Student: The target is a lipocalin-like domain-containing protein from Nitratireductor sp.: MRPFAAIAIAVLGLGMSVSPASAAGDDPFETIRGKWRGSGTMSFTDGTKQRIACSSQYTGSASQLGLVIACKSSISEITLSARLSANGGNLLGTWEEKTYKAIGSVSGKATENKIRFYIGGYVLGTMTVNYNKSRQQVVISTKGIPLKDLTIAMKRQ

The starting design is a 77-residue minibinder: MPLSPSSRKPEKLRIFMRMKKWKYRGKINPKEEEYYKIVQEGDEEESKEAAKKLIEEFKKNKEEEQLKDLEKFLKKL

Modelled complex:
Amino acid sequence: MRPFAAIAIAVLGLGMSVSPASAAGDDPFETIRGKWRGSGTMSFTDGTKQRIACSSQYTGSASQLGLVIACKSSISEITLSARLSANGGNLLGTWEEKTYKAIGSVSGKATENKIRFYIGGYVLGTMTVNYNKSRQQVVISTKGIPLKDLTIAMKRQ
Amino acid sequence: MPLSPSSRKPEKLRIFMRMKKWKYRGKINPKEEEYYKIVQEGDEEESKEAAKKLIEEFKKNKEEEQLKDLEKFLKKL
């Protein structure tokens, strides 16, 4: 039998006086949930760049994260979605991009104001989300496809 | 952000075609591959001519999604 008492007692032993209610500790996704709008820059492996307009939506609960990031320009369209389960700040799930028909696995780490995703499957890469109540920055880095980087800055809608 | 040489018509065509080549990976025959290559490596006139040849190939081979994508892009250009 593994001893789970230390973790459970720490949550219950002090009552709610140190509860995450005064901070967003129990629900790491509370601050990011909702709709966002902004713009970004696509950088390609040959050094060229393209401006792109983006929106995003985060949904779910403390233990489940759903996201959609949609971006469009005159020559490019990206609709990225993912569904992840969360356990102790560790994320695991799947992702899909509809325009280029790519799918795969995603894992990640979440803290109060940052989520880092590790992307596998049809595309290998990372996605880092830094945010607060009003602003979000997303940085996606990829390998093996024409897109090298996508950096997005958004405001809450 | 300031405009760069990459916002010119030939650069937009090259970016578009690189992304579409990846989108249709596994469904591009050798003749189409050569035209994709010319779009990337040719001068402005060679790239435009290669895109026209791709349209002809897509029509000949009844590759309707690829055809629609390229025709729609060229109308915007």

How does it sit?

Tutor: All structures and changes in binding here are computed, not measured. Binder helix 1 lies against target F44, I75, Y100 and P146. From the following loop, binder R25 hydrogen-bonds to the target backbone, while helix 4 reaches target I75 and K101.

Student: Binder S6 has no steady contact, and I15 packs against target F44 and I75. Are S6I and I15Q together harmful or helpful?

Tutor: Harmful, by prediction. No reliable pose emerges to explain why, so we keep the starting design.

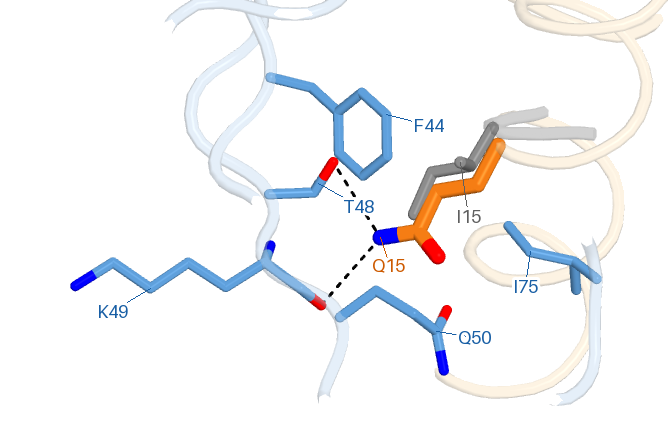
I15Q near target F44, T48, Q50 and I75, with old side chains gray, new ones orange and target residues blue. These views use one predicted model apiece and draw its polar contacts as dashes; the text goes by what most predictions agree on, which may be fewer bonds.

Student: Should S6I and I15Q plus K68R, at a non-contacting helix 4 position, bind worse than the start?

Tutor: Yes, worse is predicted, again without a dependable pose. K68R does not rescue the pair.

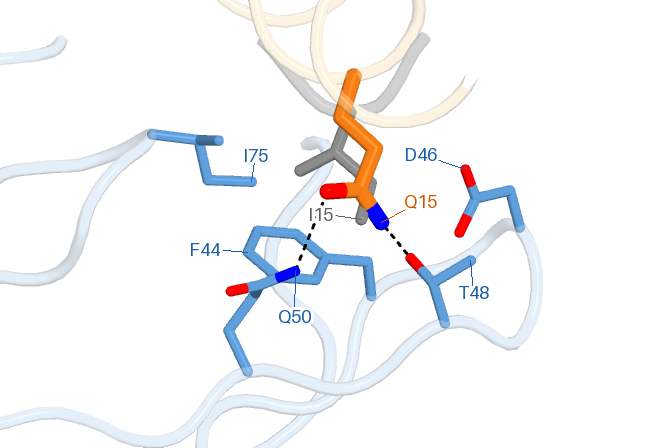
I15Q beside target F44, T48, Q50 and I75.

Student: Binder R18 salt-bridges target D46 and touches P146, while loop residue E63 touches nothing. Might I15Q, R18M and E63N bind more poorly?

Tutor: No, predicted binding is far better, making this the current lead. Q15 keeps isoleucine's packing and hydrogen-bonds to target T48, Q50 and the K49 backbone. M18 trades the salt bridge for packing against target F44, D46 and P146. N63 makes no contact, but binder E11 now meets target T48. Glutamine plausibly suits a polar strand edge beside hydrophobic residues, though it also appeared in both losing mutants and cannot take sole credit.

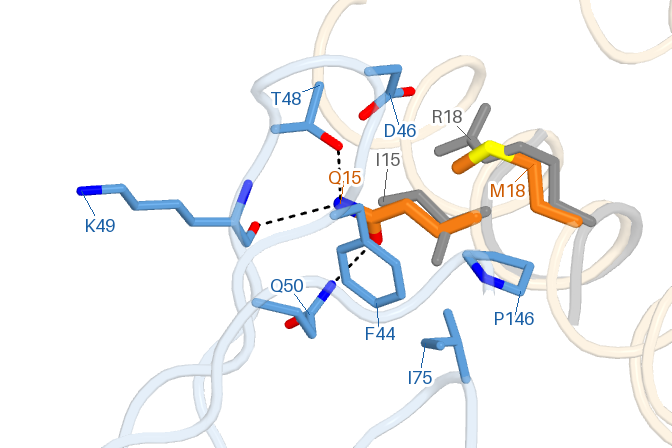
I15Q and R18M among target F44, D46, T48, Q50 and P146.

Student: In helix 1, E11, F16 and K23 touch target T48, I75 and Y100 respectively. Would E11R, F16L and K23A make a stronger or weaker binder?

Tutor: Weaker, the prediction says. All three keep their partners, and helix 4 gains contacts with target S76 and E77. However, binder Q15 loses target Q50 and I75, which may be the cost.

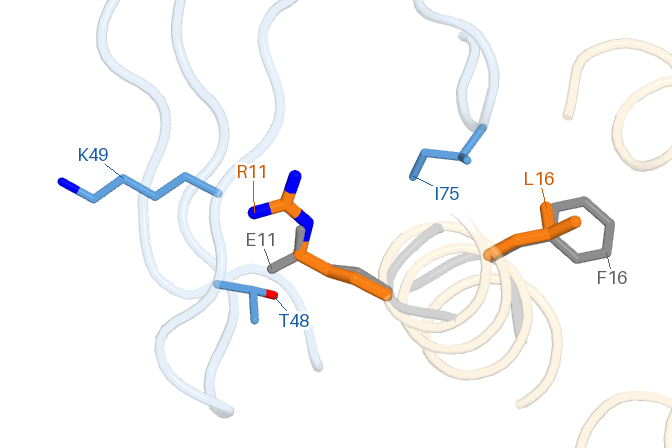
E11R and F16L near target T48, K49 and I75.

Student: Assume E11K, Q15I and N63E, changing the contact with target T48, the hydrogen-bonding glutamine and a non-contacting loop residue. Is binding predicted to drop?

Tutor: Yes. I15 still packs but loses the hydrogen bonds, K11 leaves target T48, and binder F16 leaves target I75. That fits a useful role for glutamine without isolating it.

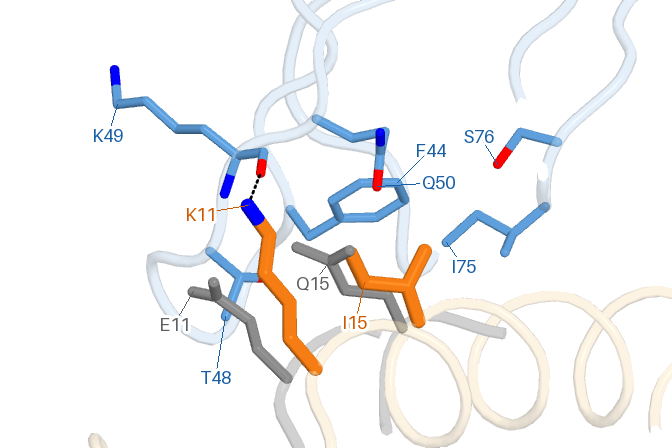
Q15I and E11K near target F44, T48, Q50 and I75.

Student: Binder R25 bonds to the backbone of target Y100 and K101 and packs against Y122. F73 touches target I75, and E11 target T48. Do E11S, R25N and F73Y hurt or help?

Tutor: They hurt badly in the prediction, leaving no credible pose. Asparagine may be too short to reach that backbone, but the blame cannot be apportioned.

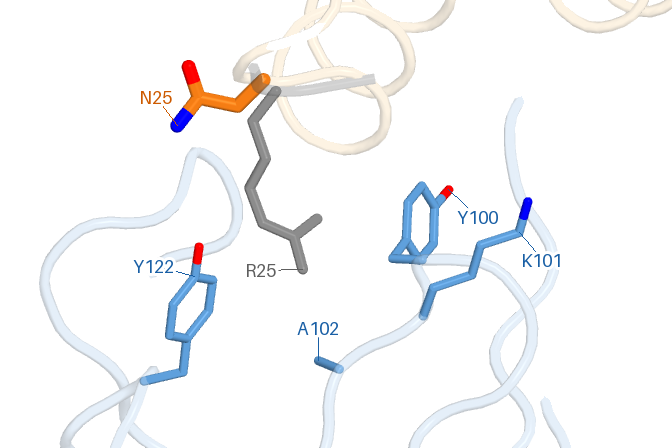
R25N overlaid on the earlier pose, near target Y100, K101 and Y122.

Student: Binder M19 touches target F44, Y100, P146 and L147, and W22 touches target Y100, A102, V123, I145 and P146. Should M19L and W22A, with F73I at the I75 contact, bind worse than the current lead?

Tutor: Yes, far worse is expected, and the placement is uncertain. Alanine removes a broad ring from a hydrophobic patch, a plausible contributor.

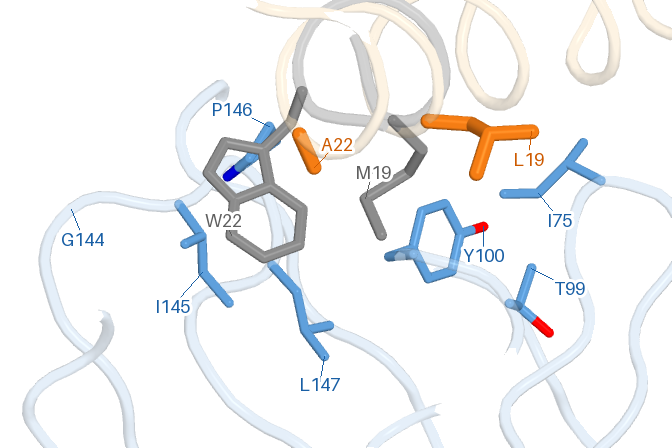
W22A and M19L overlaid on the earlier pose, near target Y100, I145, P146 and L147.

Student: Binder F16 rests on target I75, R25 holds the target backbone, and E65 pairs with target K101. Might F16Y, R25K and E65F bind more poorly?

Tutor: Yes, much poorer binding is predicted, with no trustworthy pose. Lysine keeps the charge but lacks arginine's flat, hydrogen-bond-rich tip, and phenylalanine cannot form a salt bridge. Either could matter, as could the added hydroxyl.

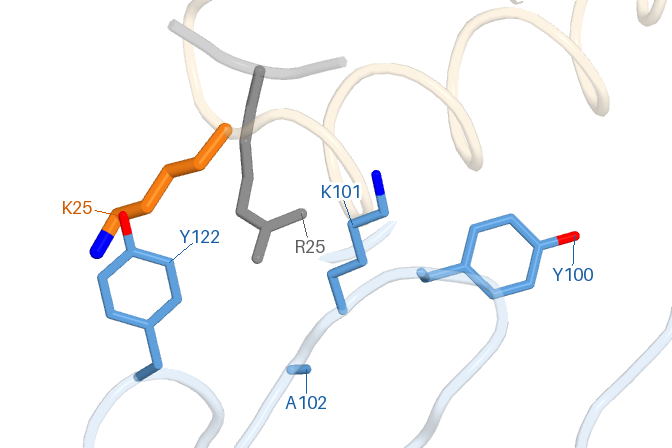
R25K overlaid on the earlier pose, near target Y100, K101 and Y122.

Student: Neither A51 in helix 3 nor K62 in a loop steadily contacts the target. Stronger or weaker with A51V and K62G?

Tutor: Stronger, by prediction, so this becomes the current lead. Neither new residue touches the target, and binder W22 even loses target A102 and V123. The contacts don't explain the gain; perhaps the binder's own packing or loop shape changes.

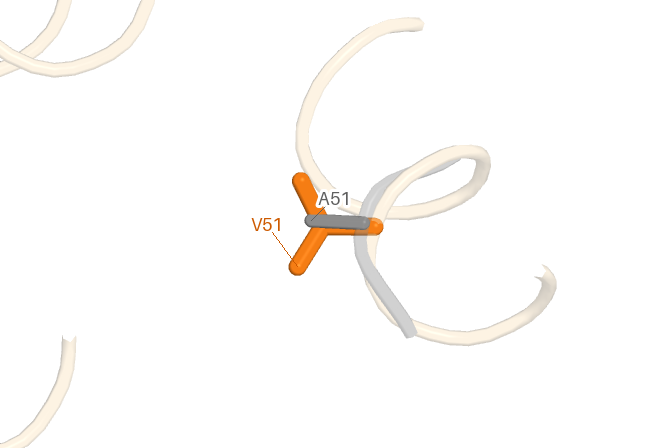
A51V, with no target residue close enough to draw.

Student: Assume E11D, Q15E and F73M, where the old residues meet target T48, the T48 to Q50 strand, and I75. Is binding predicted to drop?

Tutor: Yes, sharply, and no convincing pose remains. Glutamate has glutamine's shape, but its charged side chain cannot donate hydrogen bonds, which may contribute.

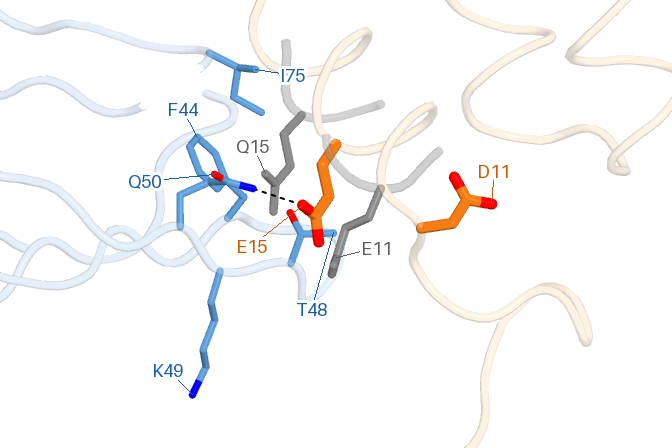
Q15E and E11D near target T48, K49 and Q50.

Student: Binder F16 touches target I75, W22 covers target Y100, I145 and P146, and R25 grips the neighboring backbone. Are F16V, W22F and R25W harmful or helpful?

Tutor: Very harmful, as modelled, with no settled pose. Two hydrophobic side chains shrink and arginine's tip disappears, so several causes are possible.

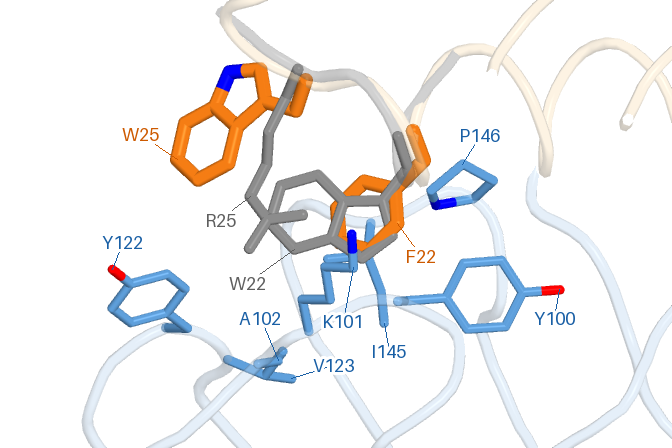
R25W and W22F overlaid on the earlier pose, near target Y100, Y122 and P146.

Student: I38 and Q40 in helix 2 have no steady target contacts. Should I38V and Q40G bind worse?

Tutor: Yes, far worse in the prediction. Both stay off the target, and binder W22 regains target V123, so contacts offer no explanation. Glycine might loosen the helix, or valine underfill the binder's interior.

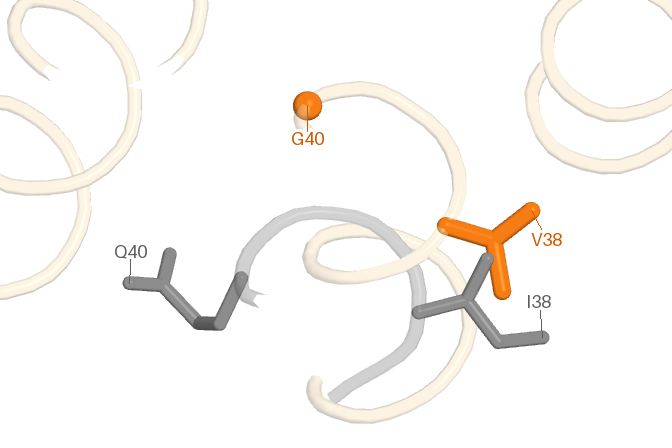
I38V and Q40G, with the old binder overlaid on the new pose and no target residue nearby.

Student: Binder E65 now only grazes target K101, and F73 rests on target I75. Might E65K and F73Y bind more poorly?

Tutor: Yes, much poorer binding is expected. Y73 keeps the packing, but K65 brings a positive charge close to target K101. Repulsion is a reasonable suspect, though the tyrosine hydroxyl isn't cleared.

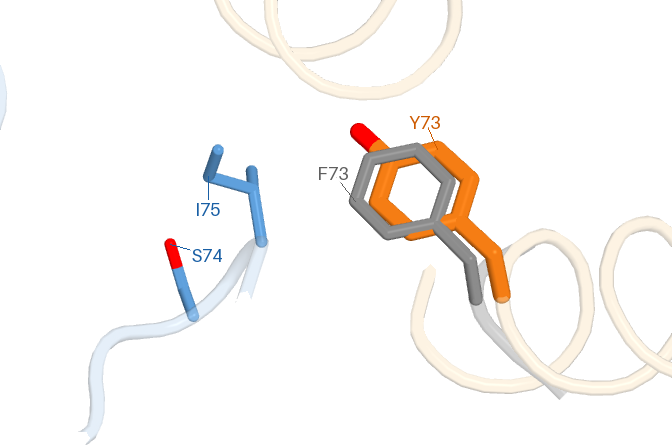
F73Y beside target S74 and I75.

Student: Binder F16 meets target I75, W22 meets the patch around target Y100, and N63 meets nothing. Stronger or weaker with F16Y, W22Y and N63F?

Tutor: Much weaker, by prediction, and without a reliable pose. Like alanine and phenylalanine, tyrosine may cover too little of tryptophan's patch, although each came with other mutations.

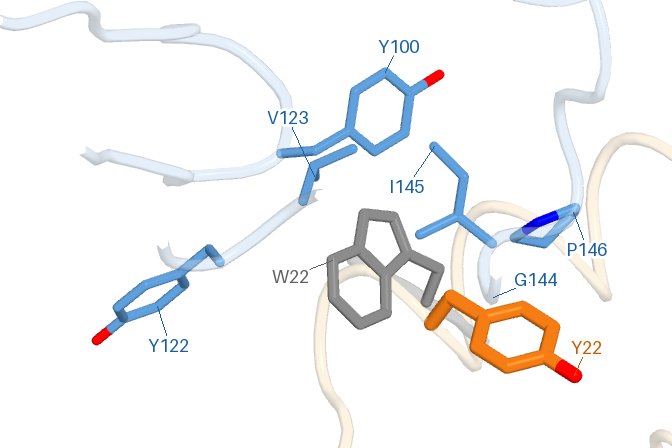
W22Y overlaid on the earlier pose, near target Y100, I145 and P146.

Student: Assume Q15I, M18Q and E65Q, altering the bonds to the target strand, the packing on target F44, D46 and P146, and the faint K101 contact. Is binding predicted to drop?

Tutor: Yes, steeply, with the pose in doubt. Isoleucine's side chain cannot hydrogen-bond, and glutamine at 18 may suit that largely hydrophobic spot less than methionine.

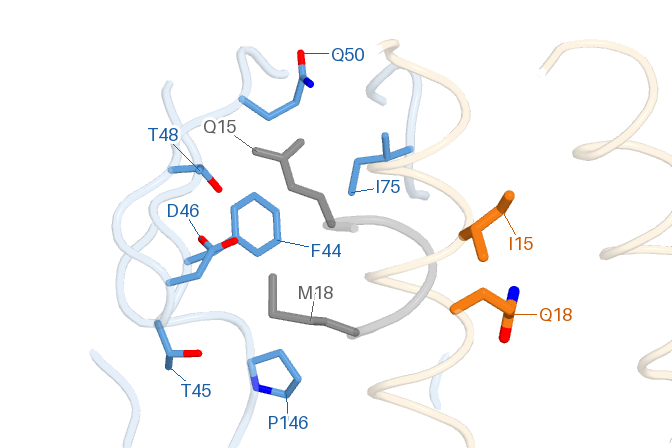
Q15I and M18Q overlaid on the earlier pose, near target F44, D46, Q50 and P146.

Student: Binder K12 and Q15 both touch target I75, with Q15 also bonding to the strand. Do K12E and Q15M hurt or help?

Tutor: The prediction says they hurt greatly. E12 gains a hydrogen bond to target S74, binder R8 bonds to target K49 and Q50, and M15 packs against target F44, T48, Q50 and I75. Apparently these don't make up for losing glutamine's bonds, or the charge reversal is itself costly.

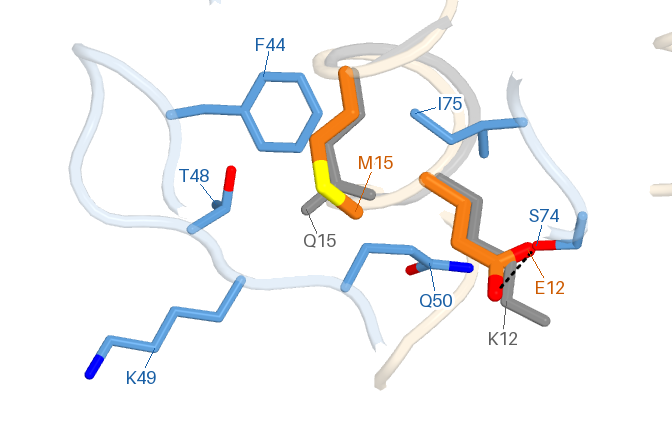
Q15M and K12E near target F44, Q50, S74 and I75.

Student: Binder Q15 and M18 share target F44, besides their strand and loop contacts. Should Q15A and M18Y bind worse?

Tutor: Yes, far worse is predicted. A15 keeps only target F44. Y18 hydrogen-bonds to target T45 and retains D46 and P146, but leaves F44. One new bond probably cannot repay the lost bonds and packing.

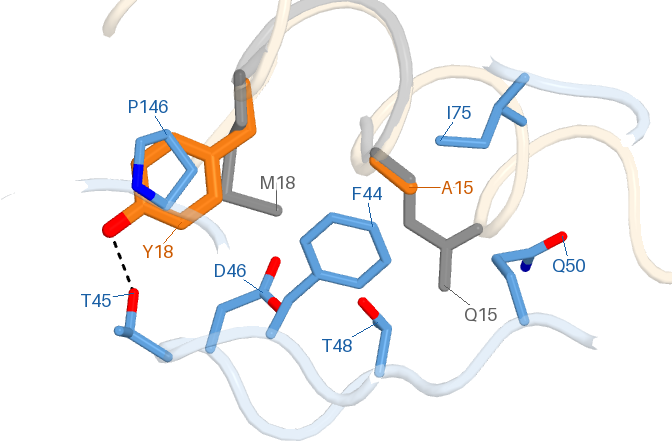
Q15A and M18Y near target F44, T45, D46 and P146.

Student: Which design is best overall?

Tutor: The one carrying I15Q, R18M, E63N, A51V and K62G, with a confidently modelled interface and far better predicted binding than the start: MPLSPSSRKPEKLRQFMMMKKWKYRGKINPKEEEYYKIVQEGDEEESKEAVKKLIEEFKKNGNEEQLKDLEKFLKKL

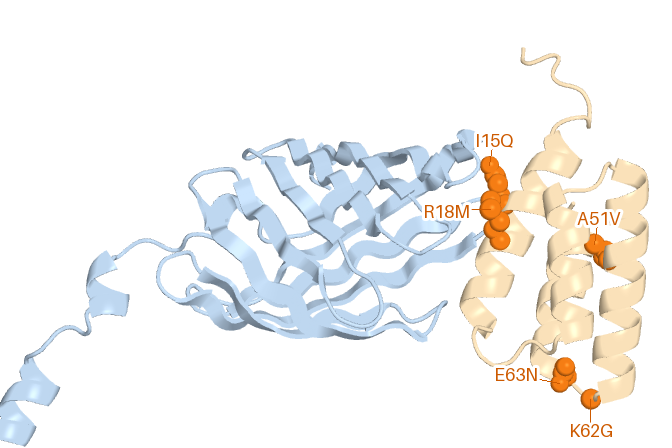
The final complex, with the target pale blue, the binder pale orange and changed side chains as orange spheres.

Student: So what does this target want?

Tutor: The predictions favor glutamine at binder position 15, packing against target F44 and I75 while hydrogen-bonding along T48 to Q50. They favor flexible hydrophobic methionines at 18 and 19 over target F44 and P146, tryptophan at 22 across target Y100, I145 and P146, and arginine at 25 for the Y100 and K101 backbone. Binder K12, F16 and F73 surround target I75.

They disfavor shrinking W22, replacing Q15 or R25, placing positive charge near target K101, and I38V with Q40G in helix 2. Since mutations always came in groups, each single-position preference remains an inference.